The starting design is an antibody Fv modelled against a nuclear transport factor 2 family protein from an unclassified Streptomyces. Its CDR-H3 reaches into a hydrophobic pocket between the target's helices and strands, while the other VH loops and VL rest on the surrounding surface. Every structure and binding outcome here comes from prediction, and none from measurement.

Target: MSDENRNIVRQALATLLETGSTEALAPLLSEGFTHHRPGGITSTKAEWLAAVEAAIAPTAGMEVGIDHLLADGDHVVVHSRRGLPDGGPEIVVVDLWRVEQGLIAEGWEVIEPVARAAANLSWWEPDAG

Starting design: VH: QVQLVQSGAEVKKPGASVKVSCKASGYTFTHFAIHWVRQAPGQGLEWMGWISGYNGATNFAQIFQGRVTLTRDTSISTAYMDLNRLKSDDTAVYYCARLLQFGPLVPLNGLDVWGAGTTVTVSS VL: DIQMTQSPSSLSASVGDRVTITCQASQDISINVNWYQQQPGKAPKLLIYDADVLDTGVPSRFSGSGSGTDFTFTISSLQPEDIGTYYCQQSYRGHTFGGGTKLEIK

Numbering is sequential along each chain. Binder residues are marked VH or VL, and unmarked residues belong to the target. VH Pro104, Leu105 and Val106 lie among the target's Leu13, Trp48, Val78 and Trp97, and CDR-L1 runs along the strand bearing Ile66 and Asp67. Each variant is compared with the reference, the best design so far.

## Variant 1: VH Leu99Ile, VL Asn32Leu

VH Leu99 has no steady target contact, whereas VL Asn32 lies against Gly65 and Ile66 and hydrogen-bonds to the Ile66 backbone. Predicted affinity falls sharply, and no reliable binding pose emerges. A leucine side chain cannot hydrogen-bond, which may explain the loss, although the VH replacement could contribute.

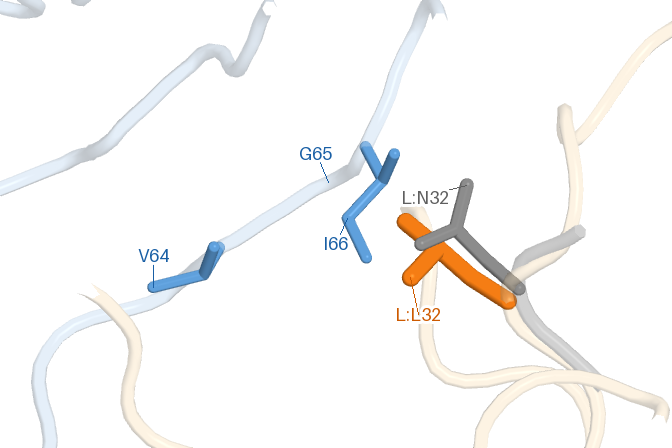
VL Asn32Leu, laid onto the reference pose near Val64, Gly65 and Ile66, with the old side chain gray, the new one orange and target residues blue. Throughout, dashed lines are the polar contacts of just the one model drawn; the text goes by what most predictions agree on, which may be fewer bonds.

## Variant 2: VL Ser30Arg, VL Asp50Glu

VL Ser30 hydrogen-bonds to the backbone of Ile66 and Asp67, and VL Asp50 makes a backbone hydrogen bond with Arg10. The variant scores about level with the reference and is not kept. VL Arg30 forms a salt bridge with Asp67, as does VL Glu50 with Arg10. The cost of stripping water from these charges may cancel their attraction.

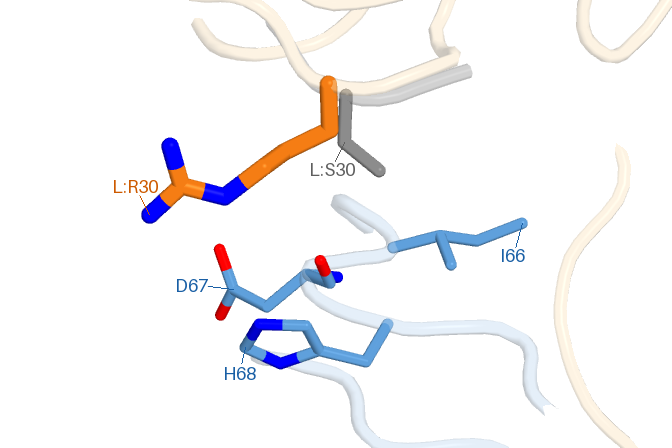
VL Ser30Arg beside Ile66, Asp67 and His68.

## Variant 3: VH His31Asn

VH His31 touches Gly20, Ile56 and Ala57 and hydrogen-bonds to the Gly20 backbone. Predicted affinity is essentially unchanged, and the reference stands. Asparagine keeps the Ile56 and Ala57 contacts but leaves Gly20, suggesting that this hydrogen bond is dispensable.

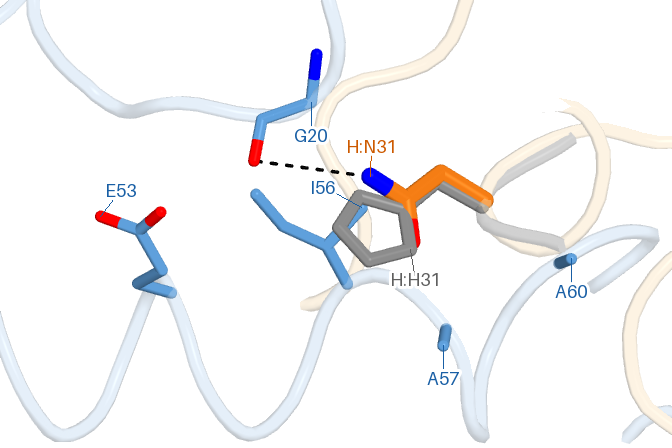
VH His31Asn with Gly20, Ile56 and Ala57.

## Variant 4: VH Ala33Met

VH Ala33 just grazes Ala60 and Gly61. With methionine, the predicted effect is strongly negative, and the Fv cannot be placed with confidence. There is probably too little room for a long side chain beside this target loop.

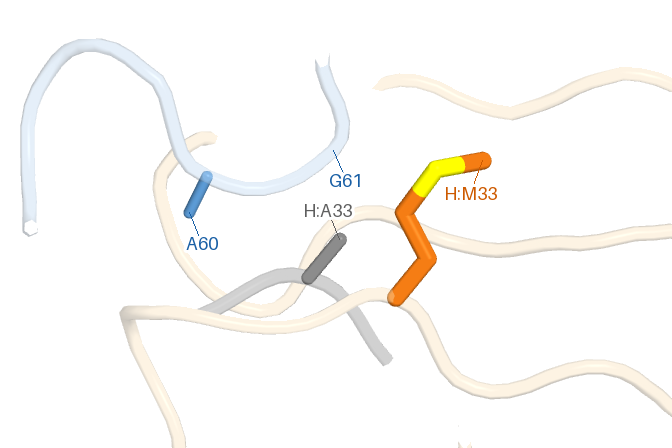
VH Ala33Met facing Ala60 and Gly61.

## Variant 5: VH Tyr54Asn, VH Pro107Arg, VL Ile31Phe

VH Tyr54 rests on Ala57 and Pro58, VH Pro107 on Val64 and Ile66, and VL Ile31 on Ile66 and Leu69. The modelled interaction gets much weaker, and its geometry is uncertain. Putting a charge against nonpolar side chains in place of a rigid proline is a plausible cause, but the three replacements cannot be separated.

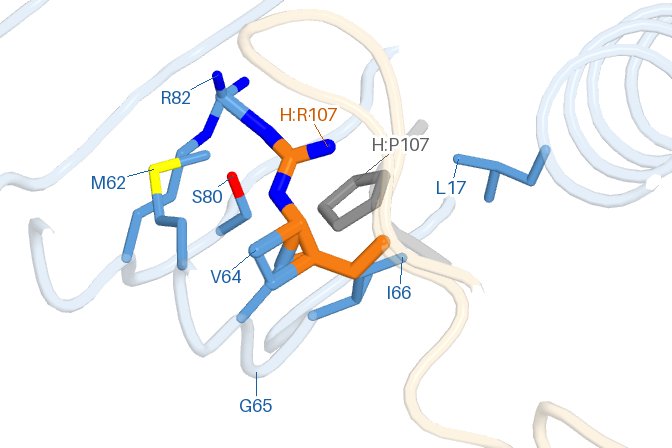
VH Pro107Arg among Val64, Ile66 and Arg82.

## Variant 6: VH Phe32Tyr, VL Arg93Tyr

VH Phe32 contacts Leu17 and Gly20. VL Arg93 pairs with Glu90 but also lies against the like-charged Arg81. The predicted effect is neutral, and neither replacement is retained. VH Tyr32 hydrogen-bonds to the Leu17 backbone, and VL Tyr93 to Arg81 and Glu90. Relief of repulsion may be balanced by the lost salt bridge.

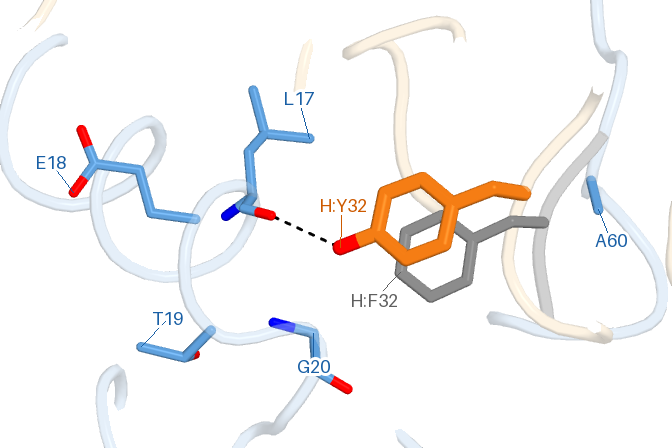
VH Phe32Tyr near Leu17, Glu18 and Gly20.

## Variant 7: VH Leu100Tyr, VL Ile31Ser, VL Val53Asp

VH Leu100 makes no consistent contact, VL Ile31 covers Ile66 and Leu69, and VL Val53 leans on Arg10. This variant scores far below the reference. VH Tyr100 gains a hydrogen bond to the Ala14 backbone and VL Asp53 a salt bridge with Arg10, but VL Ser31 scarcely reaches Ile66. Lost hydrophobic cover, or crowding of acidic residues in CDR-L2, may outweigh the polar gains.

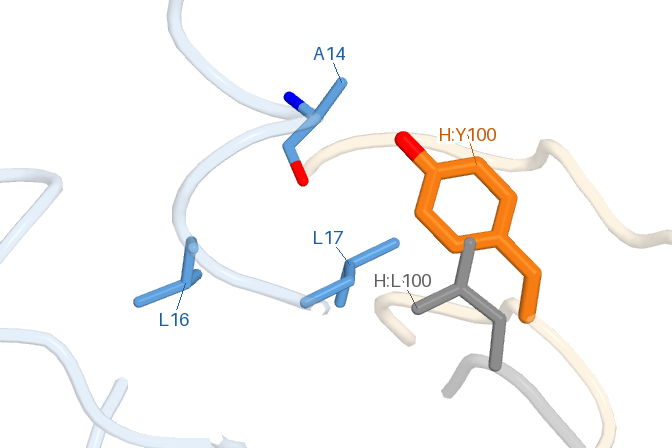
VH Leu100Tyr alongside Ala14, Leu16 and Leu17.

## Variant 8: VL Tyr49Pro, VL Ser91Ile

VL Tyr49, a framework residue, sits against Ala14, and VL Ser91 brushes Val64. The pair is expected to reduce affinity. VL Pro49 loses Ala14 and only skims Arg10, while VL Ile91 adds no packing. Proline may also distort the framework strand, though its effect is not isolated.

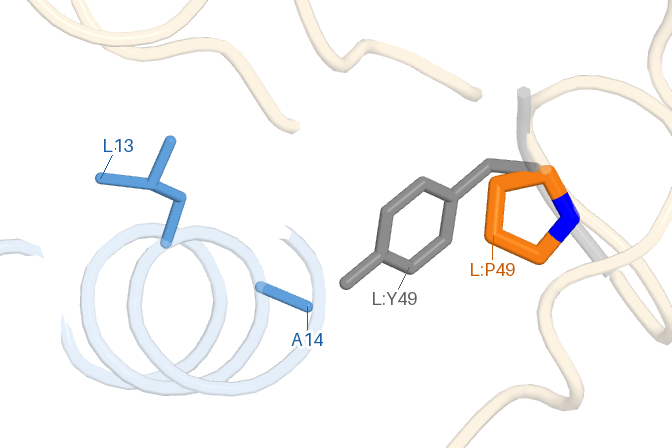
VL Tyr49Pro near Leu13 and Ala14.

## Variant 9: VH Ala57Phe, VH Val106Ile

VH Ala57 touches Asp86, and VH Val106 contacts Leu13 and Val78. Predicted affinity rises, and this variant becomes the reference. VH Phe57 spreads across Pro85, Asp86 and Gly87, and VH Ile106 lies against Arg10 and Leu13. A flat ring suits the proline and exposed backbone of that loop, and isoleucine may fill the pocket better. Either or both could supply the gain.

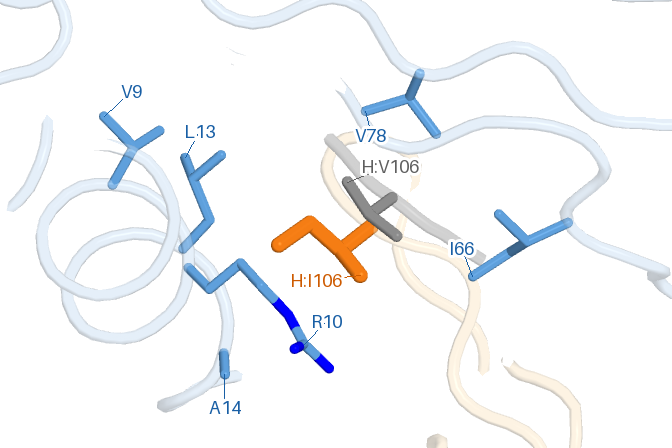
VH Val106Ile among Val9, Arg10, Leu13 and Val78.

## Variant 10: VH Gly103Leu

VH Gly103 has no lasting contact with the target. With leucine, the modelled interaction gets stronger, and the replacement is carried forward. The new side chain meets Thr59, Met62 and Val64, while VH Asn109 loses its hydrogen bond to the Val64 backbone. Filling this largely nonpolar space appears to be worth more than that bond.

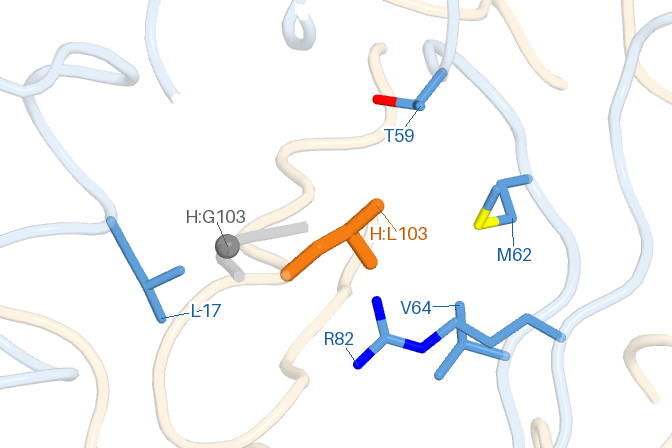
VH Gly103Leu with Thr59, Met62 and Val64.

## Variant 11: VH Leu100Gly, VH Leu108Ile, VL Ser91Lys

In the current reference, VH Leu100 and VH Leu108 both touch Leu17, and VL Ser91 grazes Val64. The predicted effect is positive, and all three replacements enter the reference. VH Ile108 spans Leu13, Ala14 and Leu17, whereas VH Gly100 and VL Lys91 make only marginal contact. Glycine may give CDR-H3 room to settle against the helix, but no replacement can be credited alone.

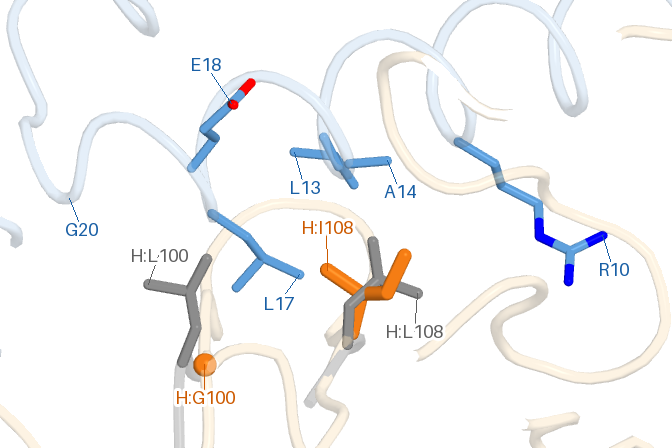
VH Leu108Ile and VH Leu100Gly beside Leu13, Ala14 and Leu17.

## Variant 12: VH Phe32Ile, VH Phe57Leu

VH Phe32 now only brushes Gly20 and Ala60, while VH Phe57 covers Pro85 through Gly87. Predicted affinity falls steeply, with no dependable pose to inspect. Since earlier designs dock with just alanine at VH position 57, losing that ring seems an incomplete explanation. VH Phe32 may support the shape of its own loop, a role that tyrosine could also fill in variant 6.

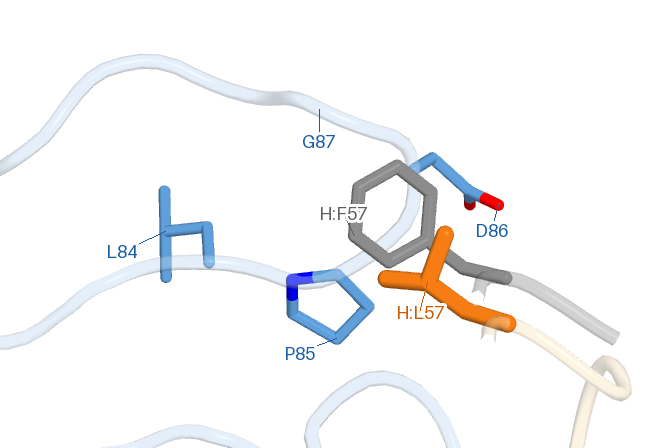
VH Phe57Leu near Pro85, Asp86 and Gly87.

## Variant 13: VH His31Val

VH His31 rests against Ile56 and Ala57. Valine is expected to reduce affinity greatly. It touches the same residues, and although VH Ile108 loses Leu17, the contacts hardly explain so large a drop. Asparagine is tolerated in the starting design, so valine's branching or lack of polarity may be responsible.

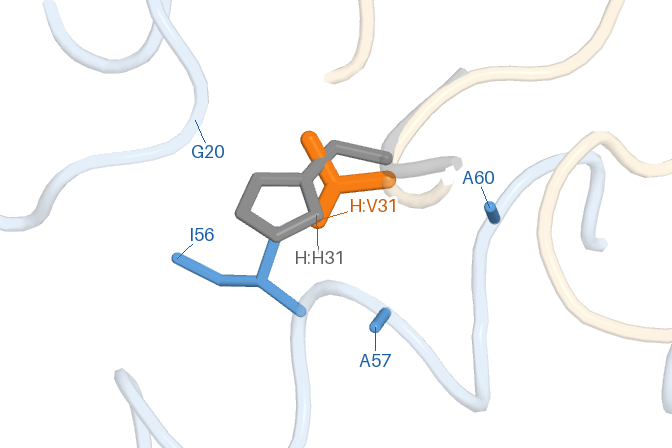
VH His31Val with Gly20, Ile56, Ala57 and Ala60.

## Variant 14: VL Val53Met

VL Val53 lies against Arg10. The methionine variant scores below the reference and is set aside. Contact with Arg10 persists, while VH Phe102 loses Leu17 and VH Pro107 gains Val78. These shifts give no clear cause, though a flexible side chain may cost more to immobilize.

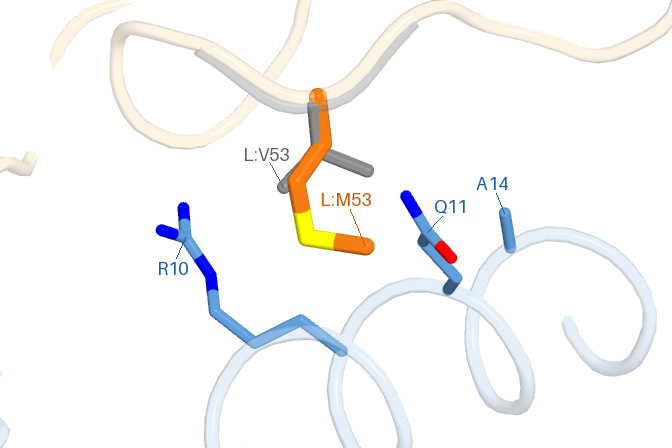
VL Val53Met beside Arg10, Gln11 and Ala14.

## The resulting design

The best design overall is variant 11, which scores far above the start and has a confidently predicted interface. It carries VH Ala57Phe, Leu100Gly, Gly103Leu, Val106Ile and Leu108Ile, together with VL Ser91Lys.

Final design: VH: QVQLVQSGAEVKKPGASVKVSCKASGYTFTHFAIHWVRQAPGQGLEWMGWISGYNGFTNFAQIFQGRVTLTRDTSISTAYMDLNRLKSDDTAVYYCARLGQFLPLIPINGLDVWGAGTTVTVSS VL: DIQMTQSPSSLSASVGDRVTITCQASQDISINVNWYQQQPGKAPKLLIYDADVLDTGVPSRFSGSGSGTDFTFTISSLQPEDIGTYYCQQKYRGHTFGGGTKLEIK

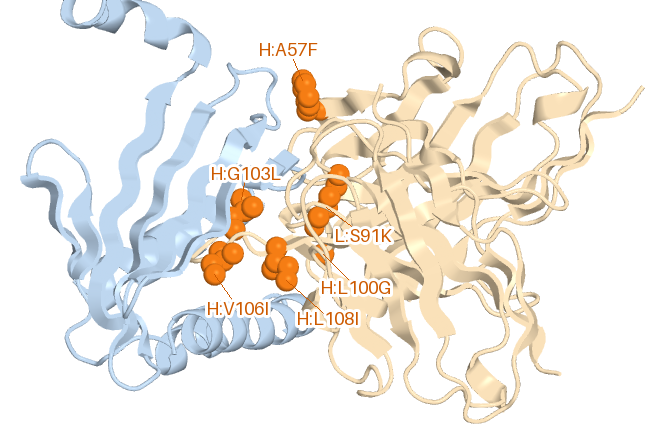
The final complex, with the target pale blue, the binder pale orange and side chains that differ from the start as orange spheres.

## What the target wants from a binder

The predictions favor a closely fitted hydrophobic CDR-H3. VH Phe102, Pro104, Leu105 and Ile106 occupy the pocket lined by Leu13, Leu25, Trp48, Val78 and Trp97. VH Pro107 meets Val64 and Ile66, and VH Ile108 covers the helix around Ala14. Leucine at VH 103, against Thr59 and Met62, is the only replacement shown to raise predicted affinity by itself.

Around the pocket, the favored design has aromatic rings at VH 54, VH 57 and VL 49, and branched nonpolar side chains at VL 31 and VL 53. VH Gln101 and VL Asn32 supply amides that hydrogen-bond to the target's backbone. The predictions also favor keeping VH 33 small and, less certainly, VH 31 polar and VH 32 aromatic.

Variants that add salt bridges to Arg10 or Asp67 bring no predicted gain. Arginine at VH 107, serine at VL 31, leucine at VL 32 and proline at VL 49 are best avoided, although each appears only alongside other replacements. Overall, the predictions favor filling nonpolar space while preserving the packing and backbone recognition along the Ile66 strand.